Target, HTH merR-type domain-containing protein: MAMNAVLAPEGIDSQITATEAATLCGVALCTITKWAREGKLSPSGADERGRKLYRLIDVAKAEYSTRKKARR
Starting binder, a 125-residue nanobody (VHH): QVQLQESGGGLVQAGGSLRLSCAASGRTDGIKLMGWFRKAPGKEREFVAAIMRGSGGTYYADSVKGRFAFSRDNAKNTVYLQMNSLKPEDTAVYYCVALVPTDDSGSGGELTEYWGQGTQVTVSS

The site under study is a helical face of the target with a loop beside it. Its helices offer greasy residues (L24, L56, I57, A60) alongside charged ones (E20, K61, E63, R67, K68), with Y64 among them. The loop runs from L7 through G11, I12 and D13 to I16. A binder here has to satisfy both characters at once. Binder residues are numbered straight along the chain, not by an antibody scheme. Both the structures and the outcomes on this page come from computation, not from binding measurements, so every verdict below is a prediction. Each candidate is compared with the running best, which at the outset is the starting nanobody. That nanobody has no reliable modelled position on the target, so its contacts are unknown.

The first candidate carries D104P, in the middle of the long CDR3. Our calculations indicate that D104P is neutral toward complex formation with the target. The mutation swaps a flexible, negatively charged residue for a rigid, uncharged one. Neither version docks reliably in the model, so no contact explains the result. The running best stays as it is.

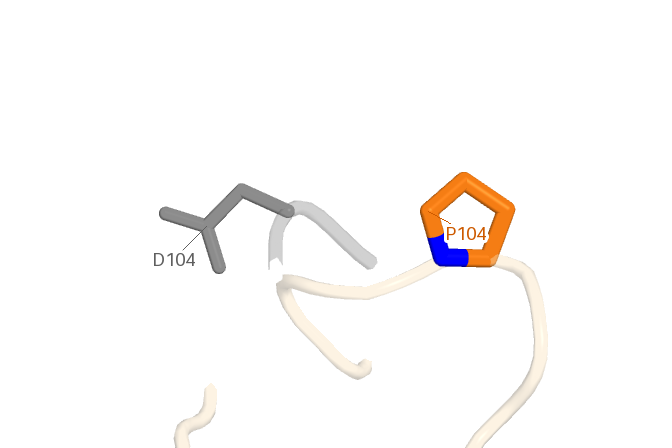
D104P in close-up, with the old side chain gray and the new one orange; no target residue, which would be blue, is close enough to be drawn. These views use one predicted model apiece and draw its polar contacts as dashes; only those that persist from model to model count as bonds in the text.

The next candidate combines L33W in CDR1, G54S in CDR2 and L99D in CDR3. Together, L33W, G54S and L99D likely disfavor complex formation. L33W enlarges a greasy side chain, G54S adds a small polar one, and L99D replaces grease with negative charge. The charge swap is the most drastic of the three, but without a dependable pose the blame cannot be assigned. The candidate is set aside.

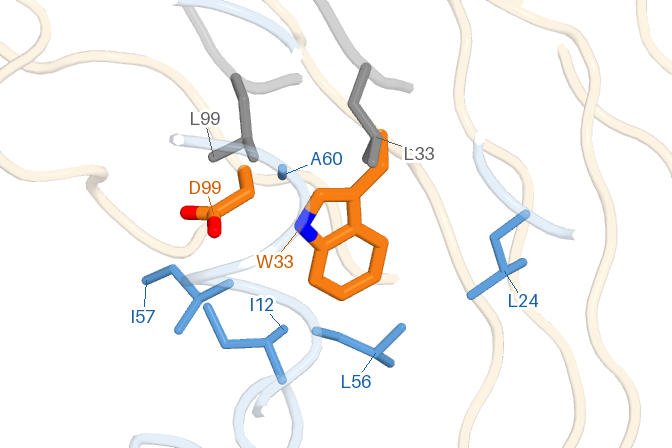
L33W and L99D in close-up, with target residues I12, L24, L56, I57 and A60.

Another triple follows: A50M and Y59F in CDR2, with L99F in CDR3. Predicted affinity class for A50M, Y59F and L99F: compromised. A50M and L99F both add bulk, while Y59F only removes a hydroxyl. No trustworthy contacts exist before or after, so which mutation does the harm stays open. The running best is unchanged.

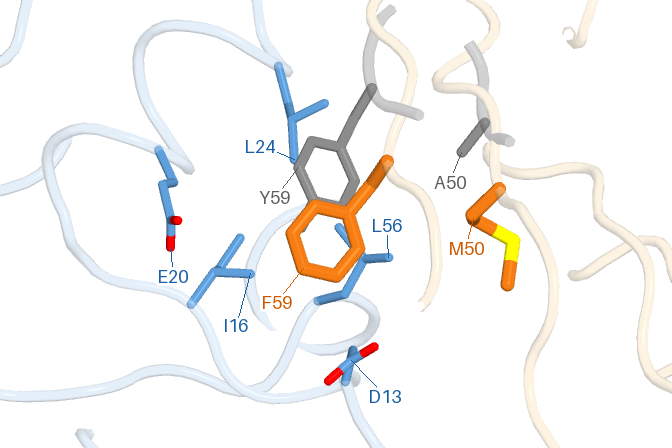
Y59F and A50M in close-up, with target residues D13, I16, E20, L24 and L56.

This candidate brings M52L and G57W, both in CDR2, and L111G in CDR3. If M52L, G57W and L111G are introduced into the binder, binding to the target is predicted to weaken. M52L is a mild change between greasy residues. G57W puts a large aromatic where there was no side chain, and L111G strips a greasy side chain away. The model gives no firm contacts to separate them, and the candidate is dropped.

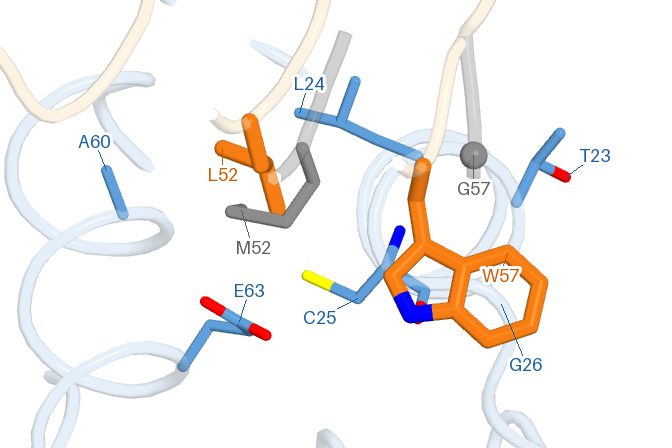
M52L and G57W in close-up, with target residues T23, L24, C25, G26, A60 and E63.

M52 comes up again, this time alone, as M52G. Introducing M52G into the binder decreases its predicted affinity for the target. The mutation removes the whole methionine side chain from CDR2, which probably costs greasy surface. That is an inference from the chemistry alone, since neither version has a settled pose. The running best keeps M52.

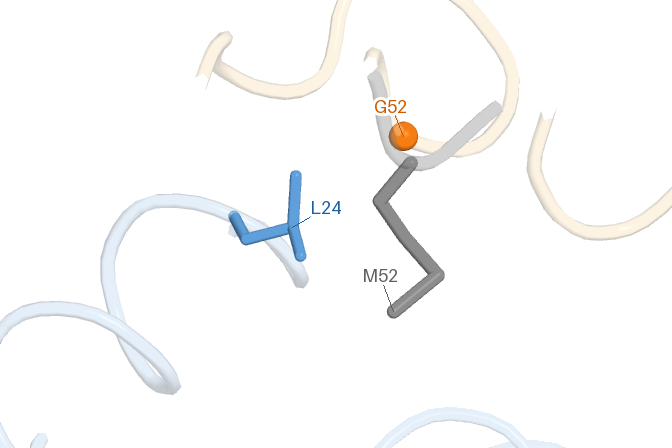
M52G in close-up, with target residue L24.

L33V, in CDR1, is also a single mutation. The predicted effect of L33V on binding, judged against the running best, is a reduction. Valine is as greasy as leucine but smaller, so the loss may be one of reach. With no confident placement on either side, the contacts cannot confirm this. L33 stays.

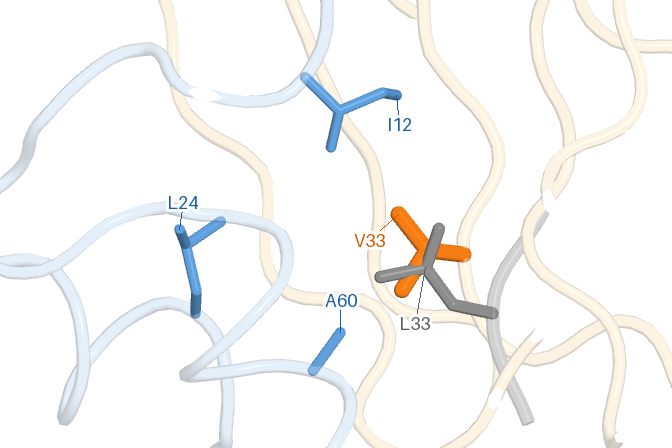
L33V in close-up, with target residues I12, L24 and A60.

Next to it in CDR1, K32N exchanges a long, positively charged side chain for a short, neutral, polar one. Our calculations indicate that K32N favors complex formation with the target. The lysine has no dependable contact to compare with, whereas the model places N32 in a hydrogen bond with the target's E63. Asparagine's polar amide suits a carboxylate partner, which may be part of the gain. K32N is carried forward, and the running best now has a pose in which contacts can be read.

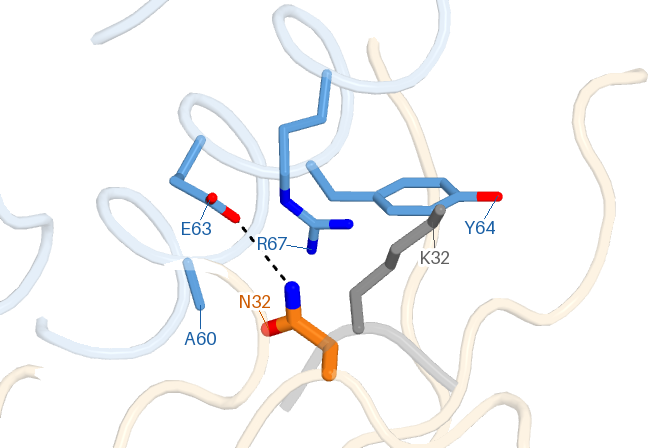
K32N in close-up, with target residues A60, E63, Y64 and R67.

E113D shortens an acidic side chain near the end of CDR3. E113D likely leaves complex formation unaffected. In the running best, E113 hydrogen-bonds to the backbone of the target's I12 and rests against I57. D113 has only slight contact with the stretch from A5 to A8, and elsewhere Y59 loses its hydrogen bond to E20 and its packing on L24. These losses would suggest a weaker complex, so the contacts do not explain the even result. E113 is retained.

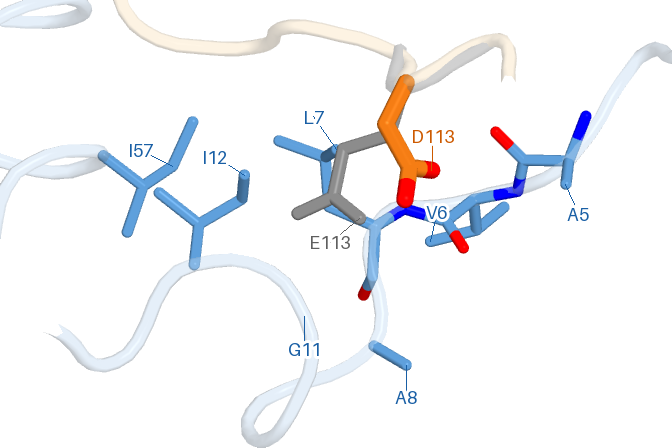
E113D in close-up, with target residues A5, V6, L7, A8, G11, I12 and I57.

Three mutations arrive together here: N32L in CDR1, with P101L and L111M in CDR3. Predicted affinity class for N32L, P101L and L111M: unaltered. N32 gives up its hydrogen bond to E63, and L32 leans on Y64 instead. L101 keeps the contact with Y64 that P101 had. L111 sits against A60, K61 and Y64, while M111 touches I57 and K61. One greasy contact set largely replaces another, which may be why the total holds. The running best is not updated.

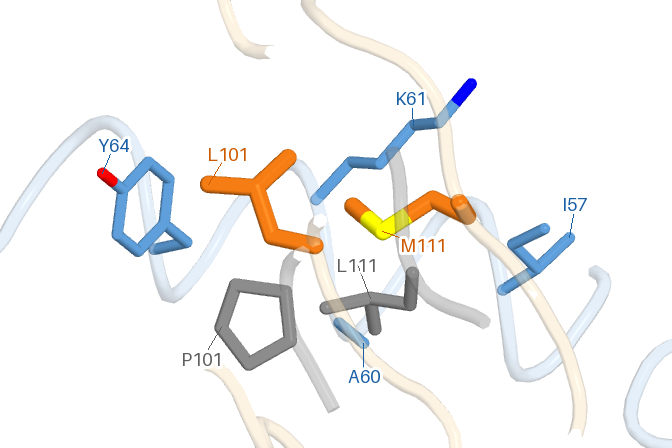
L111M and P101L in close-up, with target residues I57, A60, K61 and Y64.

The following candidate has G57L and Y59F in CDR2 and L111F in CDR3. If G57L, Y59F and L111F are introduced into the binder, binding to the target is predicted to weaken. Before the change, G57 lies close to T23 and L24 with little contact, Y59 packs on I16, E20 and L24 and hydrogen-bonds to E20, and L111 packs on A60, K61 and Y64. Afterward the model finds no reliable pose. G57L and L111F both add bulk, which may crowd the interface, but this candidate does not separate the three. It goes no further.

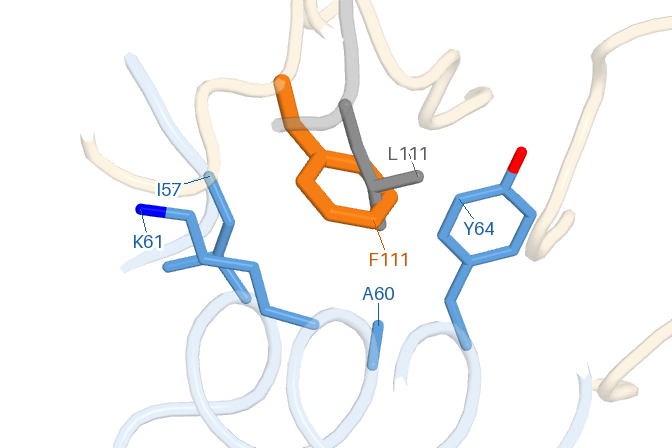
L111F in close-up, with target residues I57, A60, K61 and Y64.

Y59F is then tried by itself. Introducing Y59F into the binder leaves its predicted affinity for the target unchanged. F59 still packs on I16 and E20, but loses the hydrogen bond to E20 and the contact with L24. The aromatic ring is common to both versions, so it probably matters more here than the hydroxyl. On this evidence, Y59F alone does not account for the preceding candidate's loss. Y59 remains in the running best.

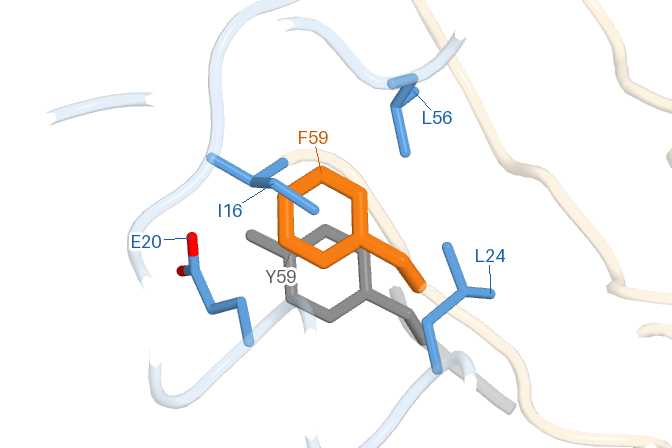
Y59F in close-up, with target residues I16, E20, L24 and L56.

L33R in CDR1 is joined by D104V and G109L in CDR3. The predicted effect of L33R, D104V and G109L on binding, judged against the running best, is a reduction. L33 has light contact with L24, L56 and A60, G109 sits just within reach of K61, and D104 has no lasting contact. The new version loses its confident pose altogether. A charged arginine is a poor match for L33's greasy neighbors, a plausible cause, though the other two mutations may share it. The running best stands.

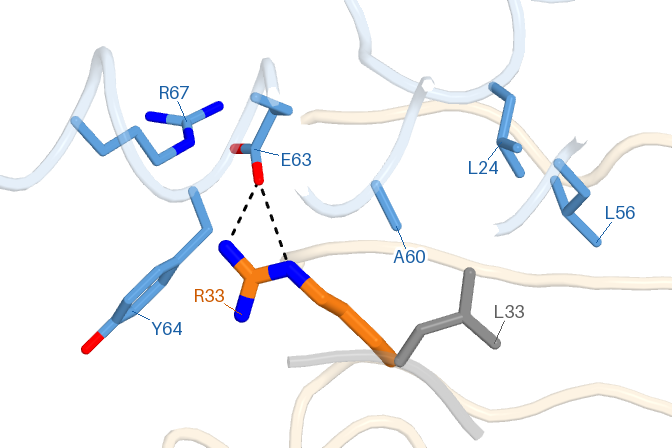
L33R in close-up, with target residues L24, L56, A60, E63, Y64 and R67.

All three changes in the next candidate fall in CDR3: V97F, D104P and E110D. Our calculations indicate that V97F, D104P and E110D together strongly favor complex formation with the target. F97 packs on the target's I12, as V97 does, but with a larger aromatic surface. P104 still touches nothing steadily. E110 has no stable partner, whereas D110 forms a salt bridge with K61, an acid meeting a base. Elsewhere L33 now packs on L24 and L56, and M52 on C25, while Y59 loses its hydrogen bond to E20 and its packing on L24. The salt bridge probably helps, but the credit belongs to the set. All three are carried forward.

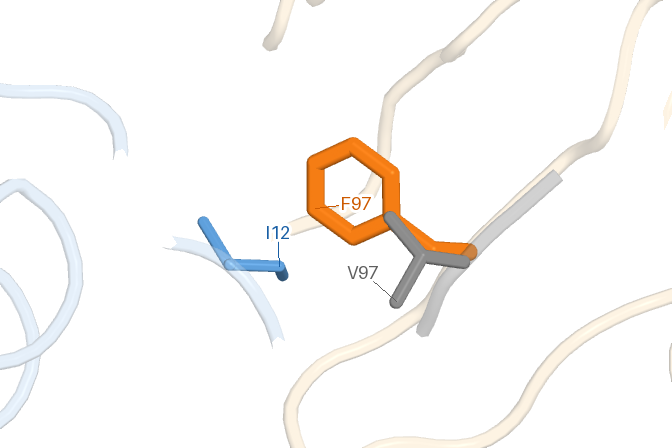
V97F in close-up, with target residue I12.

Another triple builds on that set: G57S in CDR2, with F97M and G109S in CDR3. Together, G57S, F97M and G109S likely disfavor complex formation, and by a wide margin. S57 gains a hydrogen bond to the backbone of T23 and packs on L24, and S109 packs on S65. F97, however, gives up I12 for a methionine that only grazes L56. N32 also loses its hydrogen bond to E63, and M52 its packing there. Losing the aromatic at 97 may matter, but the three are not separated. The running best keeps G57, F97 and G109.

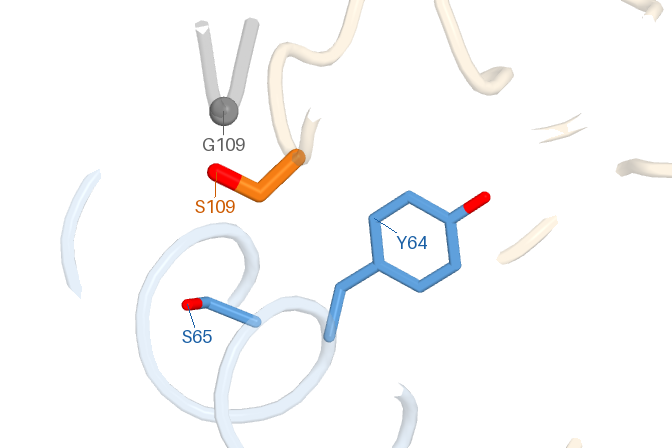
G109S in close-up, with target residues Y64 and S65.

S55Y replaces a small CDR2 residue with a large aromatic one. Predicted affinity class for S55Y: severely compromised. S55 hydrogen-bonds to the backbone of L24 and packs on C25; Y55 leaves both and lies against R67. A new backbone-to-backbone hydrogen bond from G57 to L24 does not make up for it. N32 loses E63, L99 loses I12 and E113 loses G11. Tyrosine is probably too large for this spot. S55 is kept.

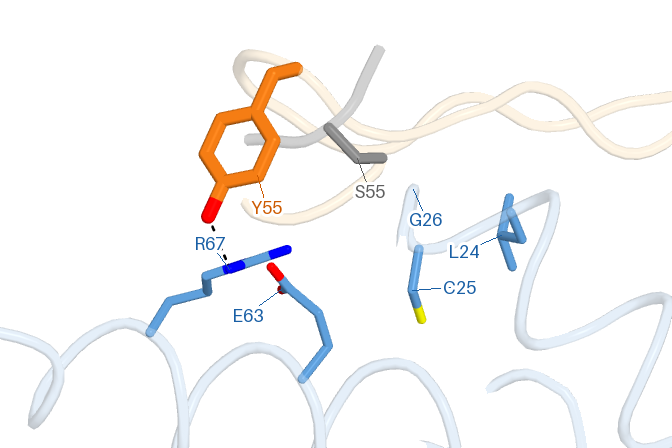
S55Y in close-up, with target residues L24, C25, G26, E63 and R67.

T58D, also in CDR2, turns a neutral side chain into an acidic one. If T58D is introduced into the binder, binding to the target is predicted to weaken greatly. T58 has only marginal contact with T23 and L24, and D58 has none that lasts. The visible damage is at its neighbors: S55 loses the L24 backbone and C25, and L33 loses L56. A negative charge gains nothing from T23 or L24, which may be part of the problem. The mutation is rejected.

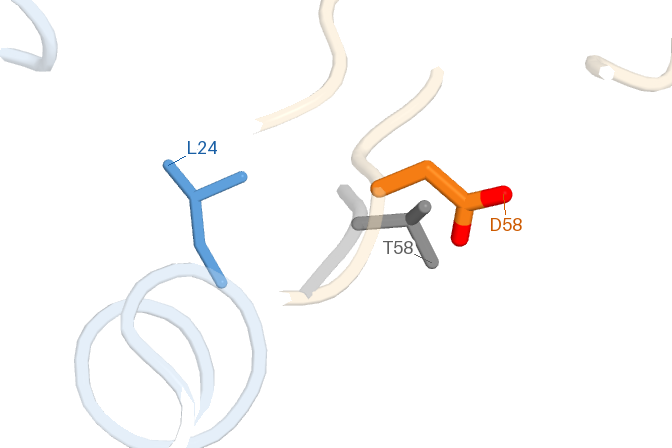
T58D in close-up, with target residue L24.

L33Y returns to CDR1. Introducing L33Y into the binder sharply decreases its predicted affinity for the target. L33 packs on L24 and L56. Y33 packs on L24 and A60 and hydrogen-bonds to E63, but the whole pose shifts. N32 loses its own bond to E63, M52 its packing on L24, and S55 its hydrogen bond to the L24 backbone. The larger, more polar side chain seems to gain one contact at the expense of several. L33 stays in place.

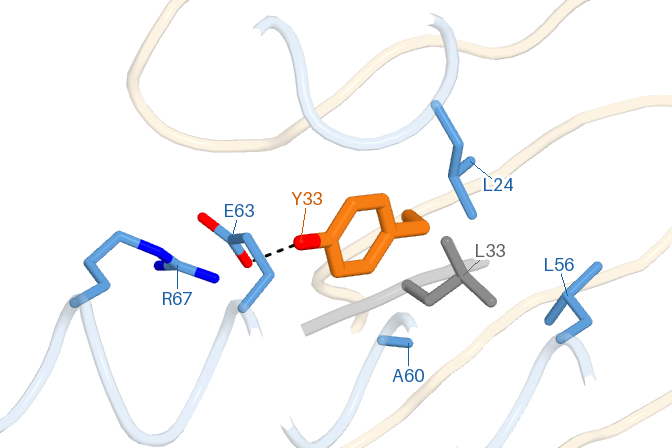
L33Y in close-up, with target residues L24, L56, A60, E63 and R67.

E113I puts a greasy side chain where CDR3 has an acid. The predicted effect of E113I on binding, judged against the running best, is a reduction. E113 packs on G11 and I12 and hydrogen-bonds to the I12 backbone. I113 packs on A8 and I12 but cannot make that hydrogen bond. L33 also loses L56, and W115 loses I12. E113D lost the same bond at no predicted cost in an earlier background, so the loss of acidic character may matter more than that one bond. E113 is kept.

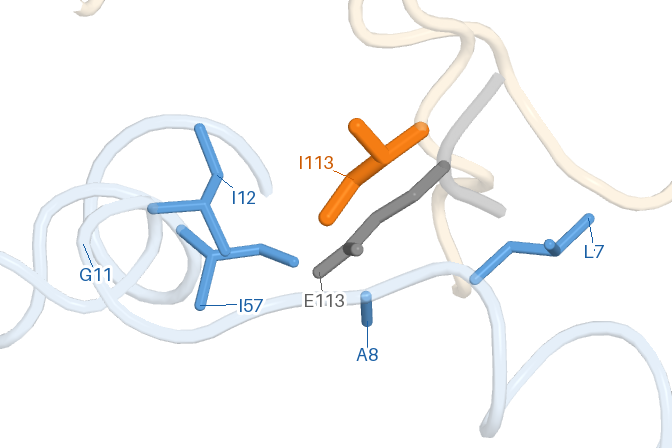
E113I in close-up, with target residues L7, A8, G11, I12 and I57.

G109T gives a CDR3 glycine a small side chain. Our calculations indicate that G109T favors complex formation with the target. G109 has only faint contact with K61, while T109 packs on the target's S65. The extra contact probably contributes, although S109 reached S65 too, in a triple that fared far worse. G109T is carried forward.

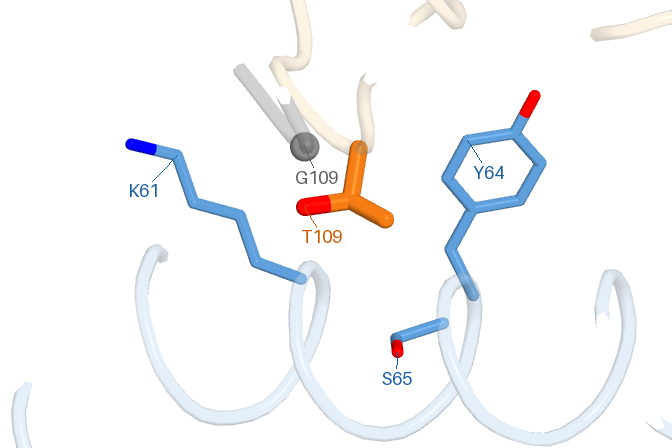
G109T in close-up, with target residues K61, Y64 and S65.

This last version is the overall best. It carries K32N, V97F, D104P, G109T and E110D, and is predicted to bind far better than the starting nanobody, with moderate confidence in its modelled interface.

Final binder: QVQLQESGGGLVQAGGSLRLSCAASGRTDGINLMGWFRKAPGKEREFVAAIMRGSGGTYYADSVKGRFAFSRDNAKNTVYLQMNSLKPEDTAVYYCFALVPTDPSGSGTDLTEYWGQGTQVTVSS

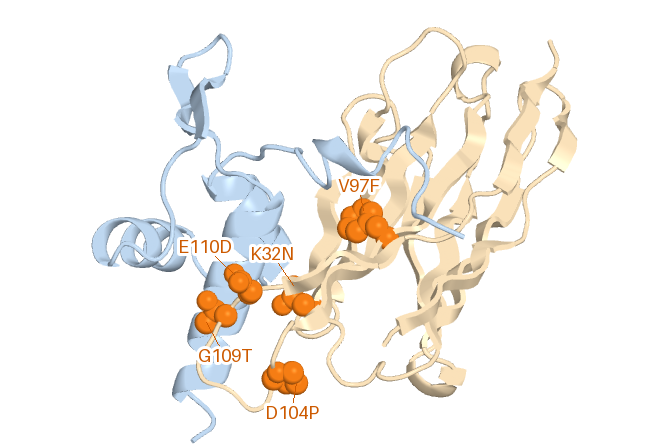
The whole final complex, with the target pale blue, the binder pale orange, and the side chains that differ from the start shown as orange spheres.

What the predictions favor for this target is a greasy core with polar contacts around it. At 33, leucine suits L24 and L56: valine and tyrosine are each predicted to be worse alone, and tryptophan and arginine appear only in losing sets. M52 packs on L24, C25, A60 and E63, and deleting its side chain is unfavorable. Position 55 wants something small and polar that can reach the L24 backbone, and 58 should not become acidic. At 59 the aromatic ring seems to be enough.

In CDR3, F97 and L99 meet I12, and L111 packs on A60, K61 and Y64. An aromatic at 97 looks useful, though it was never tested alone. An acid at 110 can pair with K61, and here the shorter aspartate does so where glutamate did not. An acid at 113 is preferred to isoleucine, and a small threonine at 109 helps. Asparagine at 32 improves on lysine, yet its bond to E63 may not be essential, since a set containing N32L held level.

The framework contributes too: R45 pairs with D13, and F37, F47 and W115 add aromatic packing, though none of these was varied. The things to avoid are bulk at 55, charge among the greasy contacts, and side chains at 57, where tryptophan, leucine and serine all appear in losing sets but never alone.